Mutational Analysis of an Antibody Fv Designed Against a SiaC Family Protein

The target was a SiaC family regulatory phosphoprotein domain-containing protein from a Crocinitomicaceae bacterium.

Target sequence: MNEFSEPKIEKNETNGVISITGISMMEDAMDFYKPLKDWADDYLKSNNNLVIDFELNYFNSSSAKQFIQLISKLEEDEYEGKVIWKYPNDHIIMYDRGKELEAILDVPFEFVGT

Starting Fv, with VH and VL each numbered sequentially: VH: QVQLQESGPGLVKPSETLSLTCTVSGFSISKFRRHWVRQAPGKGLEWLGVIDRTGTPTYNTPFTSRLTISVDTSKNQFSLKLSSVTAADTAVYYCARLSLSNGVHWGQGTLVTVSS VL: EIVLTQSPDFQSVTPKEKVTITCRASQSVISGLHWYQQKPDQSPKLLIKHSDVLVSGIPSRFSGSGSGTDFTLTINSLEAEDAATYYCQQLYKPPRTFGQGTKLEIK

Backbone model:
């Protein structure tokens, strides 16, 4: 798991899955997430099944803005995927933060306790 | 293309129930959250409530005891009922899709007057 | 409930000048904020989505900025047709409240 400020990002083009794991506390979250947002834009040109899987212990407000921008790309009428929000069962705050993102976005969420 | 249109009586008597229907064309209403907003004459916009894709409603606090939002997916419609109305409920009522990125669509609005 | 406070409530403006309208949220809405224009007897018209993204078809003289609690709508070189009432709306947390509105009139 990333030590401190940057999460682990995995992109599976074959299955249409982005995985974001760890802690997201970068000072410049926009620069860190821009390549991922660009990749998602390219993937969505020909596909409608992108899944974004989050498993975070913590994220700051600048990261939250980037997640909202990334997930909002999925607000398409033909969209057939979902956001998976994994949270530690003993970390109700992370569950609540995922519910806050769900409330702002017209994208299906699946919540998974771990 | 998504289009939303409000319909219902333009005049409602005090103490009765205001009932409106939003008819949606272009897409299935199961794809987005469905909102109601109103605007009293000369006043600002007031968010009333929403019903999410699973059929779970959330209402603005002053309306929790009087407001019901429901859906009829077979007719691609959703509805508003506001009970025990007074003159303060006179407003233009809008149905809307209010997504963050890819879908903001407002109905044309319908004036409902509460008067004896 | 998240309260949105707009400033000013009313402004009389001269064409070609720069106009700035602010919206302050009582708690962070991150970037979940829209700006609307509304003319008499019309539905609200979306100008700026997601705090700072100009909607397709809206003139480039409109721009939005801000995040967290402080947001700004800017009209760079006001036109006569921009006389209207402007609203911010937060979409971050229900109830999805609106600001009280800012009315712009032409001098």
């Amino acid at each position: 798991m990333n030590e401190f400020s940057e999460p682990k990002i995995e992109k599976n083009e074959t299955n249409g899955v982005i995985s974001i794991t760890g802690i997201s506390m970068m000072e410049d979250a926009m620069d860190f997430y821009k390549p991922l947002k660009d990749w998602a834009d390219d993937y969505l040109k020909s596909n409608n099944n992108l899944v974004i899987d989050f498993e975070l212990n913590y994220f700051n407000s600048s990261s939250a803005k980037q997640f909202i921008q990334l997930i909002s790309k999925l607000e398409e009428d033909e969209y057939e995927g979902k956001v998976i929000w994994k949270y530690p069962n003993d970390h109700i705050i992370m569950y609540d933060r995922g519910k806050e993102l769900e409330a702002i976005l017209d994208v299906p969420f699946e919540f998974v306790g771990t | 293309q998504v289009q939303l249109q409000e319909s219902g009586p333009g005049l409602v008597k005090p103490s009765e129930t205001l009932s409106l229907t939003c008819t949606v064309s272009g897409f299935s209403i199961s794809k987005f959250r469905r909102h109601w907003v109103r605007q009293a004459p000369g006043k600002g916009l007031e968010w009333l409530g929403v019903i999410d894709r699973t059929g779970t409603p959330t209402y603005n606090t002053p309306f929790t005891s009087r407001l019901t939002i429901s859906v009829d997916t077979s007719k691609n419609q959703f509805s508003l009922k506001l009970s025990s109305v007074t003159a303060a409920d006179t407003a233009v009522y809008y149905c809307a899709r209010l997504s963050l990125s890819n879908g903001v669509h407002w109905g044309q609005g319908t004036l409902v007057t509460v008067s004896s | 409930e998240i309260v949105l406070t707009q400033s000013p409530d009313f402004q009389s403006v001269t064409p070609k000048e720069k106009v700035t309208i602010t919206c302050r949220a009582s708690q962070s809405v991150i970037s979940g904020l829209h700006w609307y224009q509304q003319k008499p007897d019309q539905s609200p018209k979306l100008l700026i989505k997601h705090s700072d993204v100009l909607v397709s078809g809206i003139p480039s003289r409109f721009s939005g900025s801000g995040s967290g609690t402080d947001f700004t709508l800017t009209i760079n070189s006001l036109e006569a047709e921009d006389a209207a009432t402007y609203y911010c709306q937060q979409l971050y947390k229900p109830p999805r409240t609106f600001g009280q509105g800012t009315k712009l009139e032409i001098k």

All structures and effects on binding described here were predicted computationally, and none was measured.

1. Once R to K at VH position 97, S to K at VH position 101 and K to H at VL position 93 were introduced, the predicted interaction weakened. In the starting design, which remained the baseline, VH R97 formed a salt bridge with target D77, while VH S101 lay against target S72 and hydrogen-bonded through its backbone to E75. The variant could not be placed reliably, so the fate of these contacts was unknown.

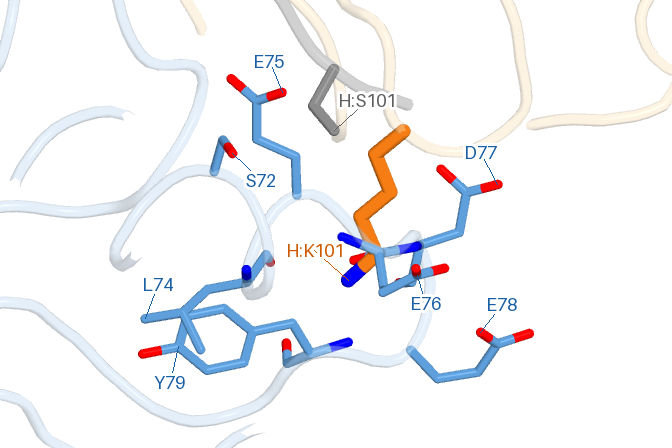
S to K at VH position 101, overlaid on the earlier pose, with the old side chain gray, the new one orange and target residues including S72, E75 and E76 blue. In every panel, a dashed line is a polar contact in that particular model; the text follows the consensus of the predictions, so the two can differ.

2. This trial combined S to N at VH position 99, N to R at VH position 102 and K to Y at VL position 93; relative to the baseline, predicted binding deteriorated. VH S99 and N102 had hydrogen-bonded to target D106 and E76, respectively. Larger side chains may have disturbed this arrangement, but no dependable model of the complex emerged, and the mutations were dropped.

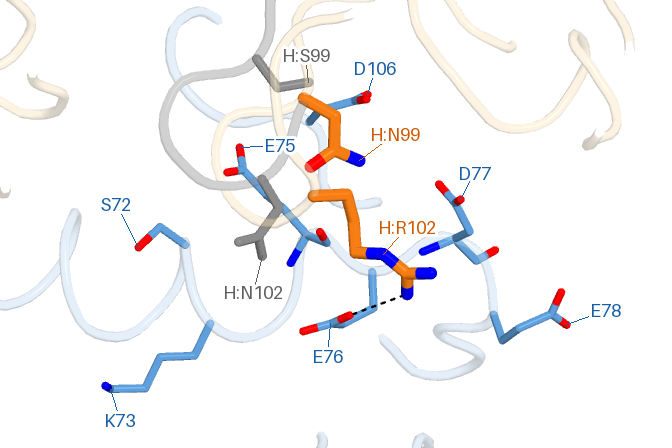
N to R at VH position 102 and S to N at VH position 99, with target E75, E76 and D106.

3. The binder was modified through I to F at VL position 30, and its predicted affinity fell. The isoleucine had rested on target A64, K65 and I68, along a helix. A rigid ring may have fitted that surface less well, although the variant's placement was uncertain. Isoleucine was retained.

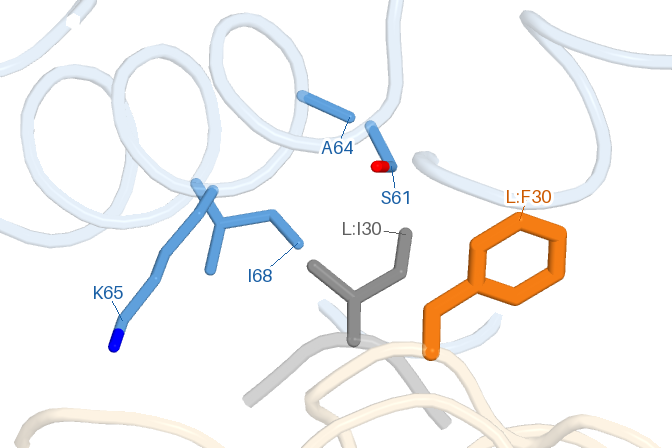
I to F at VL position 30, with target S61, A64, K65 and I68.

4. Once G to I at VL position 32 was introduced, the modelled interaction strengthened. Glycine had only grazed target I104, whereas isoleucine packed against target I68. Covering this hydrophobic side chain apparently outweighed the loss of hydrogen bonding and packing between VL Y92 and target E100. The variant became the baseline.

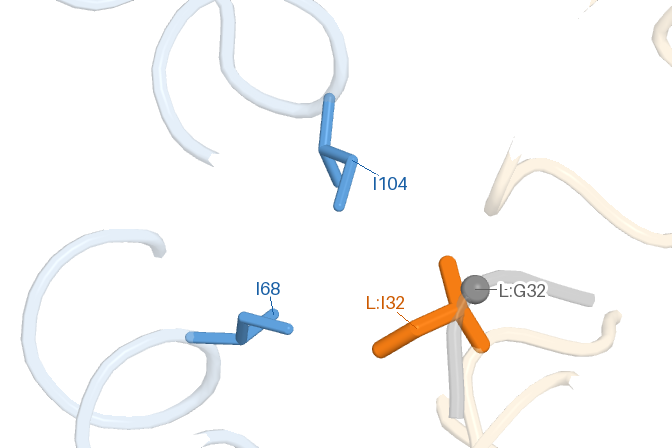
G to I at VL position 32, with target I68 and I104.

5. For G to K at VH position 103, predicted binding persisted essentially unchanged. Glycine had made no stable contact, and lysine only brushed target E75 and E76, despite their complementary charge. Elsewhere, VH R33 gained a hydrogen bond to the backbone of target A103, while VH S99 lost its bond to target D106. The baseline was kept.

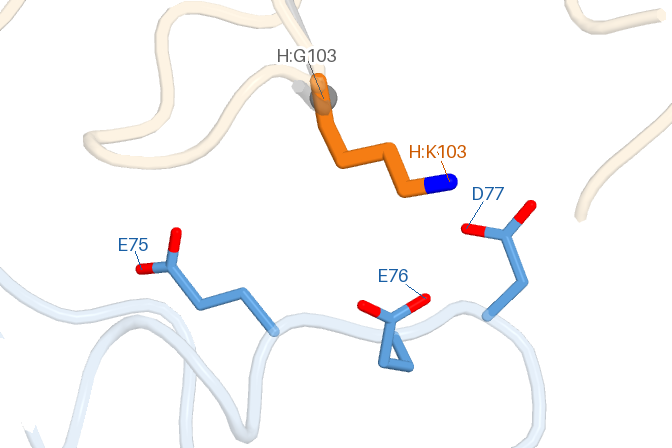
G to K at VH position 103, with target E75, E76 and D77.

6. VH was modified through R to H at position 33, L to N at position 100 and G to K at position 103, and predicted affinity rose. VH H33 gave up the salt bridge to target D106 but hydrogen-bonded to the target backbone at A103 as well as E102 and L105. VH N100 exchanged leucine's packing on target I104 and L105 for packing on I68 and a bond to the I104 backbone. VH K103 now formed a salt bridge with target E76. All three were carried forward, though none could be credited individually, and the lysine alone had been neutral.

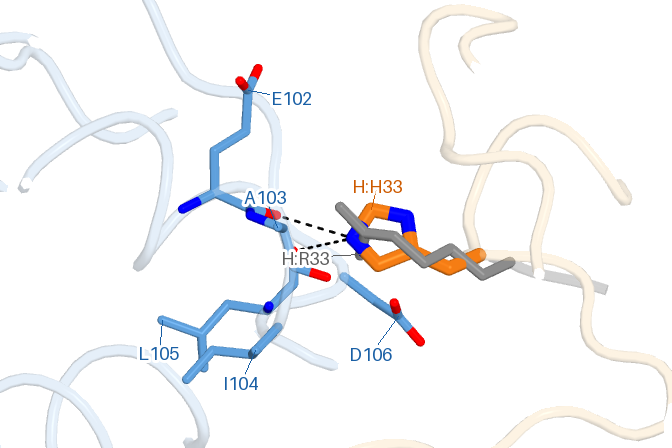
R to H at VH position 33, with target residues E102 to D106.

7. Once K to S at VH position 31, S to K at VH position 99 and I to W at VL position 32 were introduced, the predicted interaction weakened greatly. VH K31 had bonded to the backbone of target D77 and Y79, VH S99 had lain near target E75 and D106, and VL I32 had covered target I68. Lost bonds or crowding by the larger residues were plausible causes, but the variant had no reliable binding position to show this. It was discarded.

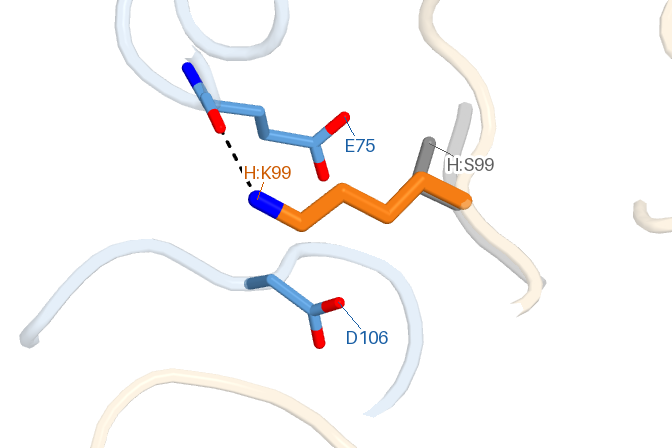
S to K at VH position 99, with target E75 and D106.

8. For P to L at VL position 94, predicted binding improved relative to the baseline. Proline had made no lasting contact, and leucine only just reached target A103. Elsewhere, VH K31 gained a salt bridge to target E80, and VH N100 and VL Y92 gained packing on target L105 and I68, respectively, while bonds to the target backbone at D77 and A103 were lost. The direct contact explained little; removing proline may have let the loop settle differently. The mutation was carried forward.

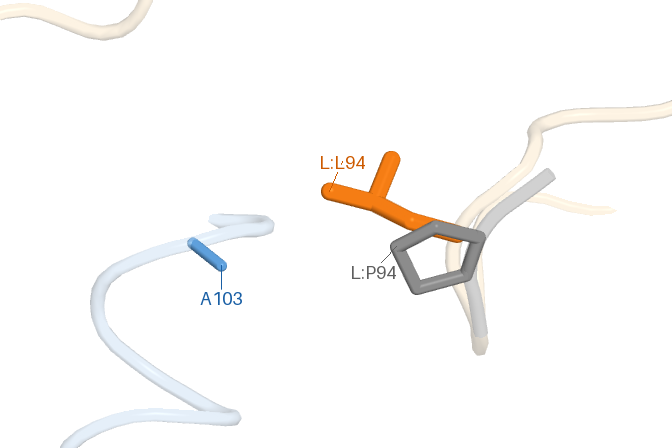
P to L at VL position 94, with target A103.

9. VH was altered through H to R at position 33, N to S at position 100 and K to R at position 103, and computed affinity fell sharply. The arginines added salt bridges to target D106 and D77. However, VH positions 33 and 100 both stopped packing on target L105, VH position 100 and VL Y92 left target I68, and VL K93 lost its salt bridge to target E100. The new charge pairs apparently could not offset a poorer fit, and the baseline stood.

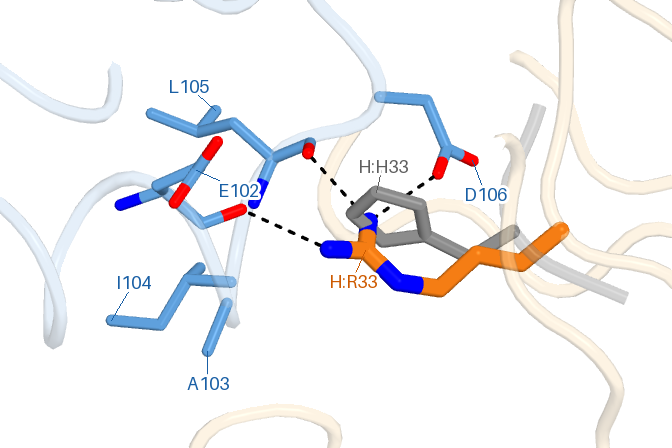
H to R at VH position 33, with target residues E102 to D106.

10. Once F to Y at VH position 32, H to N at VH position 33 and S to G at VL position 31 were introduced, the predicted interaction strengthened. VH Y32 lay against target D106 as phenylalanine had. VH N33 traded histidine's bonds to the target backbone for a side-chain hydrogen bond to D106, whose carboxylate suits an amide donor. VL G31 lost serine's bond to target K65, but VL I30 and I32 gained packing on target A64 and K65, as did VH R53 on target V107. The set became the baseline, with its individual contributions unresolved.

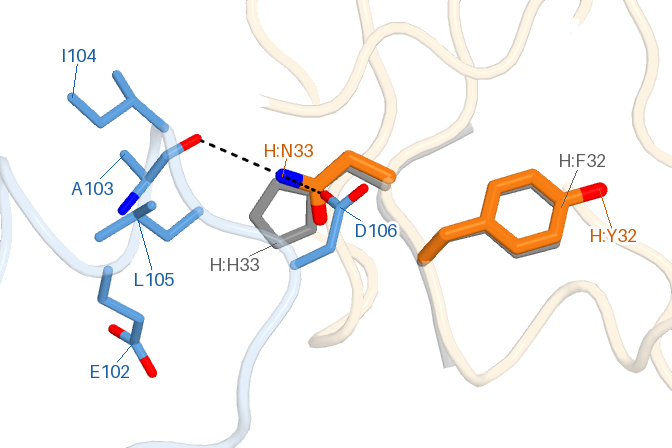
H to N at VH position 33 and F to Y at VH position 32, with target residues E102 to D106.

11. This trial combined, in VH, F to P at position 27, N to S at position 33 and R to Y at position 53; predicted binding stayed about level with the baseline. Each replacement largely took over its predecessor's role, which probably explained the tolerance. VH P27 met target D77, VH S33 hydrogen-bonded to target D106, and VH Y53 covered target D106 to P108, adding a bond to the V107 backbone. None was adopted.

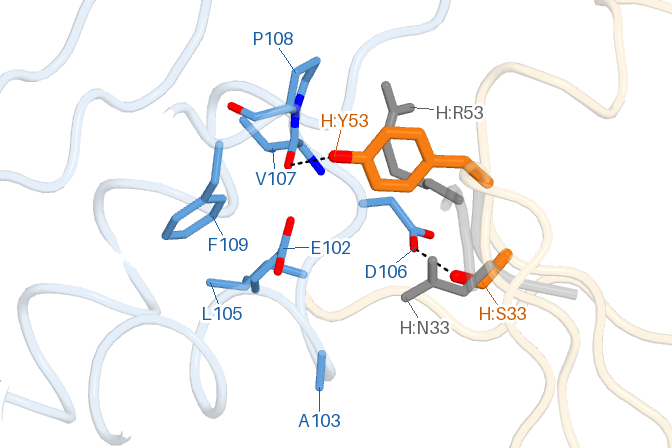
R to Y at VH position 53 and N to S at VH position 33, with target D106, V107 and P108.

12. The binder was modified through D to L at VH position 52, and its predicted affinity held steady. Aspartate had no persistent partner on the target, whereas leucine packed against target A103. Contact with so small a side chain may have buried too little surface to matter, and the baseline was retained.

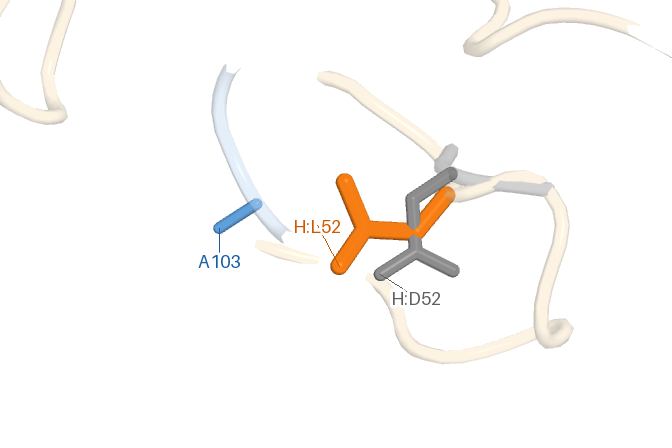
D to L at VH position 52, with target A103.

13. Once R to W at VH position 53, T to Y at VH position 54 and G to D at VL position 31 were introduced, the modelled interaction weakened markedly. The local contacts looked favorable: VH W53 still covered target D106 to P108, VH Y54 bonded to the backbone of target F109, and VL D31 formed a salt bridge with target K65. Yet VL I30, I32 and H50 lost packing on target A64, K65 and Q69, and VH D52 approached the like-charged target E102. Looser packing and repulsion probably outweighed the gains, and the set was rejected.

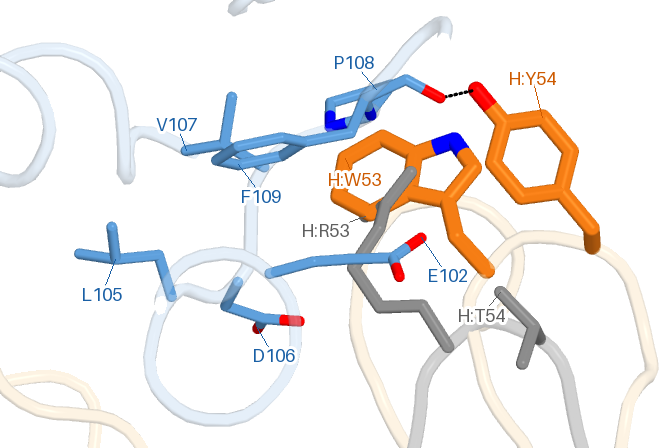
R to W at VH position 53 and T to Y at VH position 54, with target E102 and residues L105 to F109.

14. For S to A at VL position 51, computed binding remained about the same. Neither residue made steady contact with the target, so the hydroxyl presumably contributed little to the interface. Serine was kept.

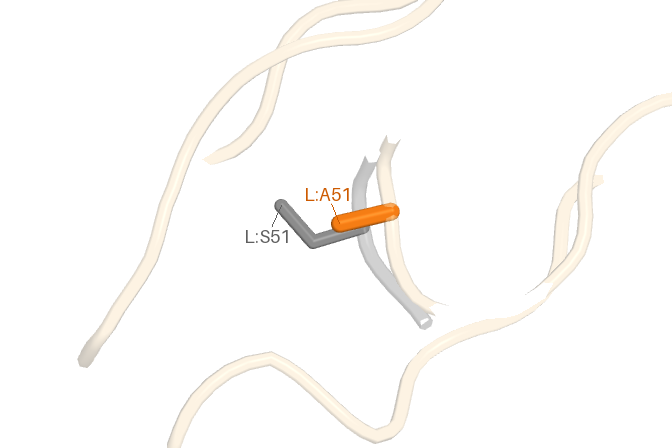
S to A at VL position 51, with no target residue close enough to be drawn.

15. The binder was altered through L to A at VL position 91, and its expected affinity held steady. Both residues only skimmed target I104. VH S99 and S101 rearranged their contacts with target E75, and VH N100 lost packing on target I68 and L105, with no evident net effect. The mutation was not adopted.

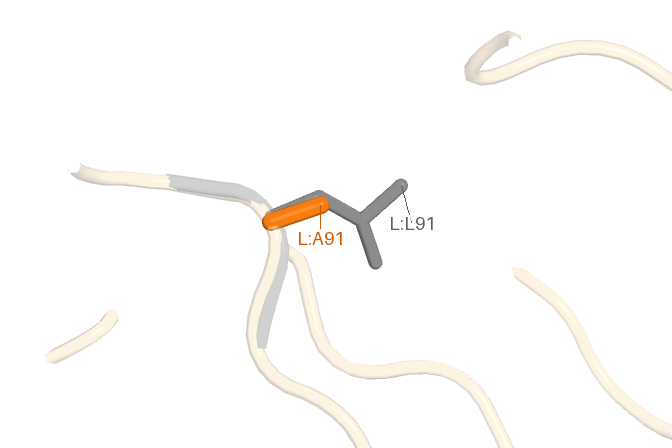
L to A at VL position 91, with no target residue near enough to be shown.

16. Once K to H at VH position 31, S to Q at VH position 101 and L to R at VL position 91 were introduced, the predicted interaction weakened severely. VH H31 lost lysine's bond to the backbone of target D77. VH Q101 reached target S72 and K73, giving up serine's side-chain bond to E75, and VH S99 also lost its bond to that glutamate. VL R91, like leucine, scarcely met target I104, but brought a charge near a hydrophobic residue. Any of these changes could have contributed, and all were discarded.

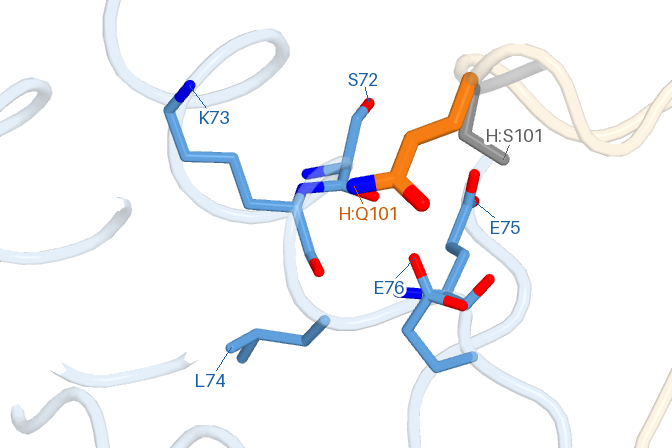
S to Q at VH position 101, with target S72, K73 and E75.

17. For R to Y at VL position 96, predicted binding was comparable to the baseline. Arginine had hydrogen-bonded to the backbone of target I104, whereas tyrosine packed against that residue. The new packing seemingly balanced the missing bond and the lost contacts of VH N100 with target L105 and VL I32 with target K65. Arginine was retained.

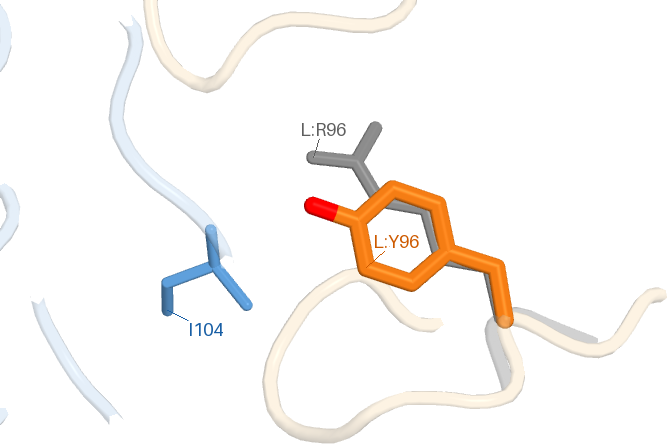
R to Y at VL position 96, with target I104.

18. The binder was modified through N to I at VH position 100, and its predicted affinity held steady. Isoleucine preserved the packing on target I68 and L105 and the backbone bond to target E75, replacing the hydrogen bond to target I104 with nonpolar contact. VL I32 lost its packing on target K65. Polar and hydrophobic contact appeared to serve about equally here, and the baseline stood.

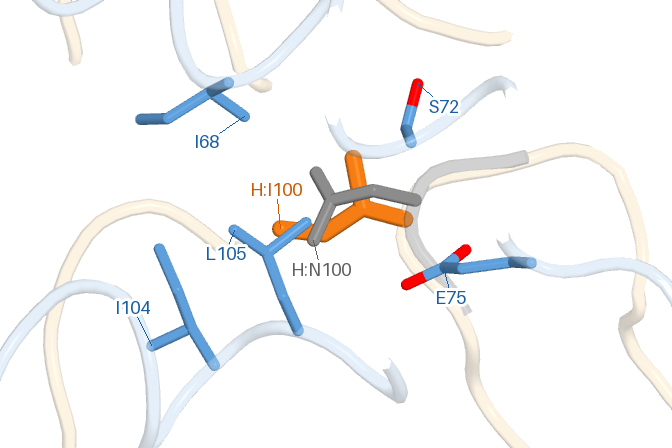
N to I at VH position 100, with target I68, E75, I104 and L105.

The best design overall came from trial 10 and was predicted to bind far better than the start, with a confidently modelled interface. It carried Y32, N33, N100 and K103 in VH, and G31, I32 and L94 in VL.

Final sequence: VH: QVQLQESGPGLVKPSETLSLTCTVSGFSISKYNRHWVRQAPGKGLEWLGVIDRTGTPTYNTPFTSRLTISVDTSKNQFSLKLSSVTAADTAVYYCARLSNSNKVHWGQGTLVTVSS VL: EIVLTQSPDFQSVTPKEKVTITCRASQSVIGILHWYQQKPDQSPKLLIKHSDVLVSGIPSRFSGSGSGTDFTLTINSLEAEDAATYYCQQLYKLPRTFGQGTKLEIK

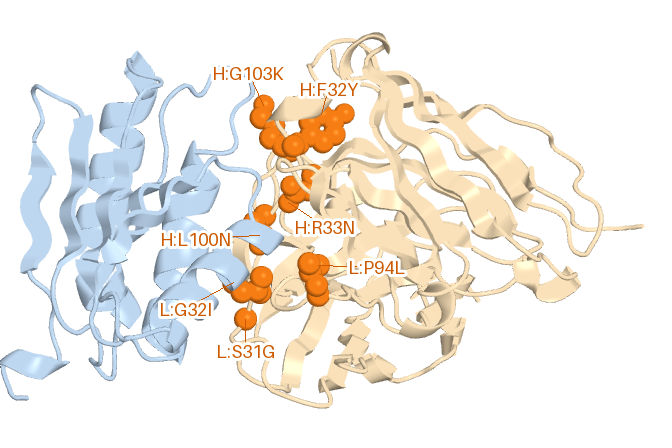
The final complex, with the target pale blue, the binder pale orange and side chains that differ from the start shown as orange spheres.

Taken together, the predictions favored a binder that covered the target's hydrophobic helical surface and offered hydrogen-bond donors to its acidic loops. Target A64, K65 and I68 were best served by branched aliphatic side chains at VL positions 30 and 32, supported by VL Y92. Leucine was preferred to proline at VL position 94, beside target A103. Around target I104, VH position 100 accepted asparagine or isoleucine, and VL position 96 arginine or tyrosine.

At target D106, the predictions favored a small donor, asparagine or serine, at VH position 33, flanked by an aromatic residue at VH position 32 and arginine or tyrosine at VH position 53. Serines at VH positions 99 and 101 suited target E75, and VH K31 bonded to the backbone of target D77. VH R97, VH K103 and VL K93 paired with target D77, E76 and E100, respectively. These preferences were less certain because they rested mostly on combined mutations.

The predictions argued against aromatic bulk at VL position 30 and, more tentatively, against tryptophan at VL position 32 and larger side chains at VH positions 99 and 101. They also disfavored adding salt bridges at the expense of packing on the target's helices.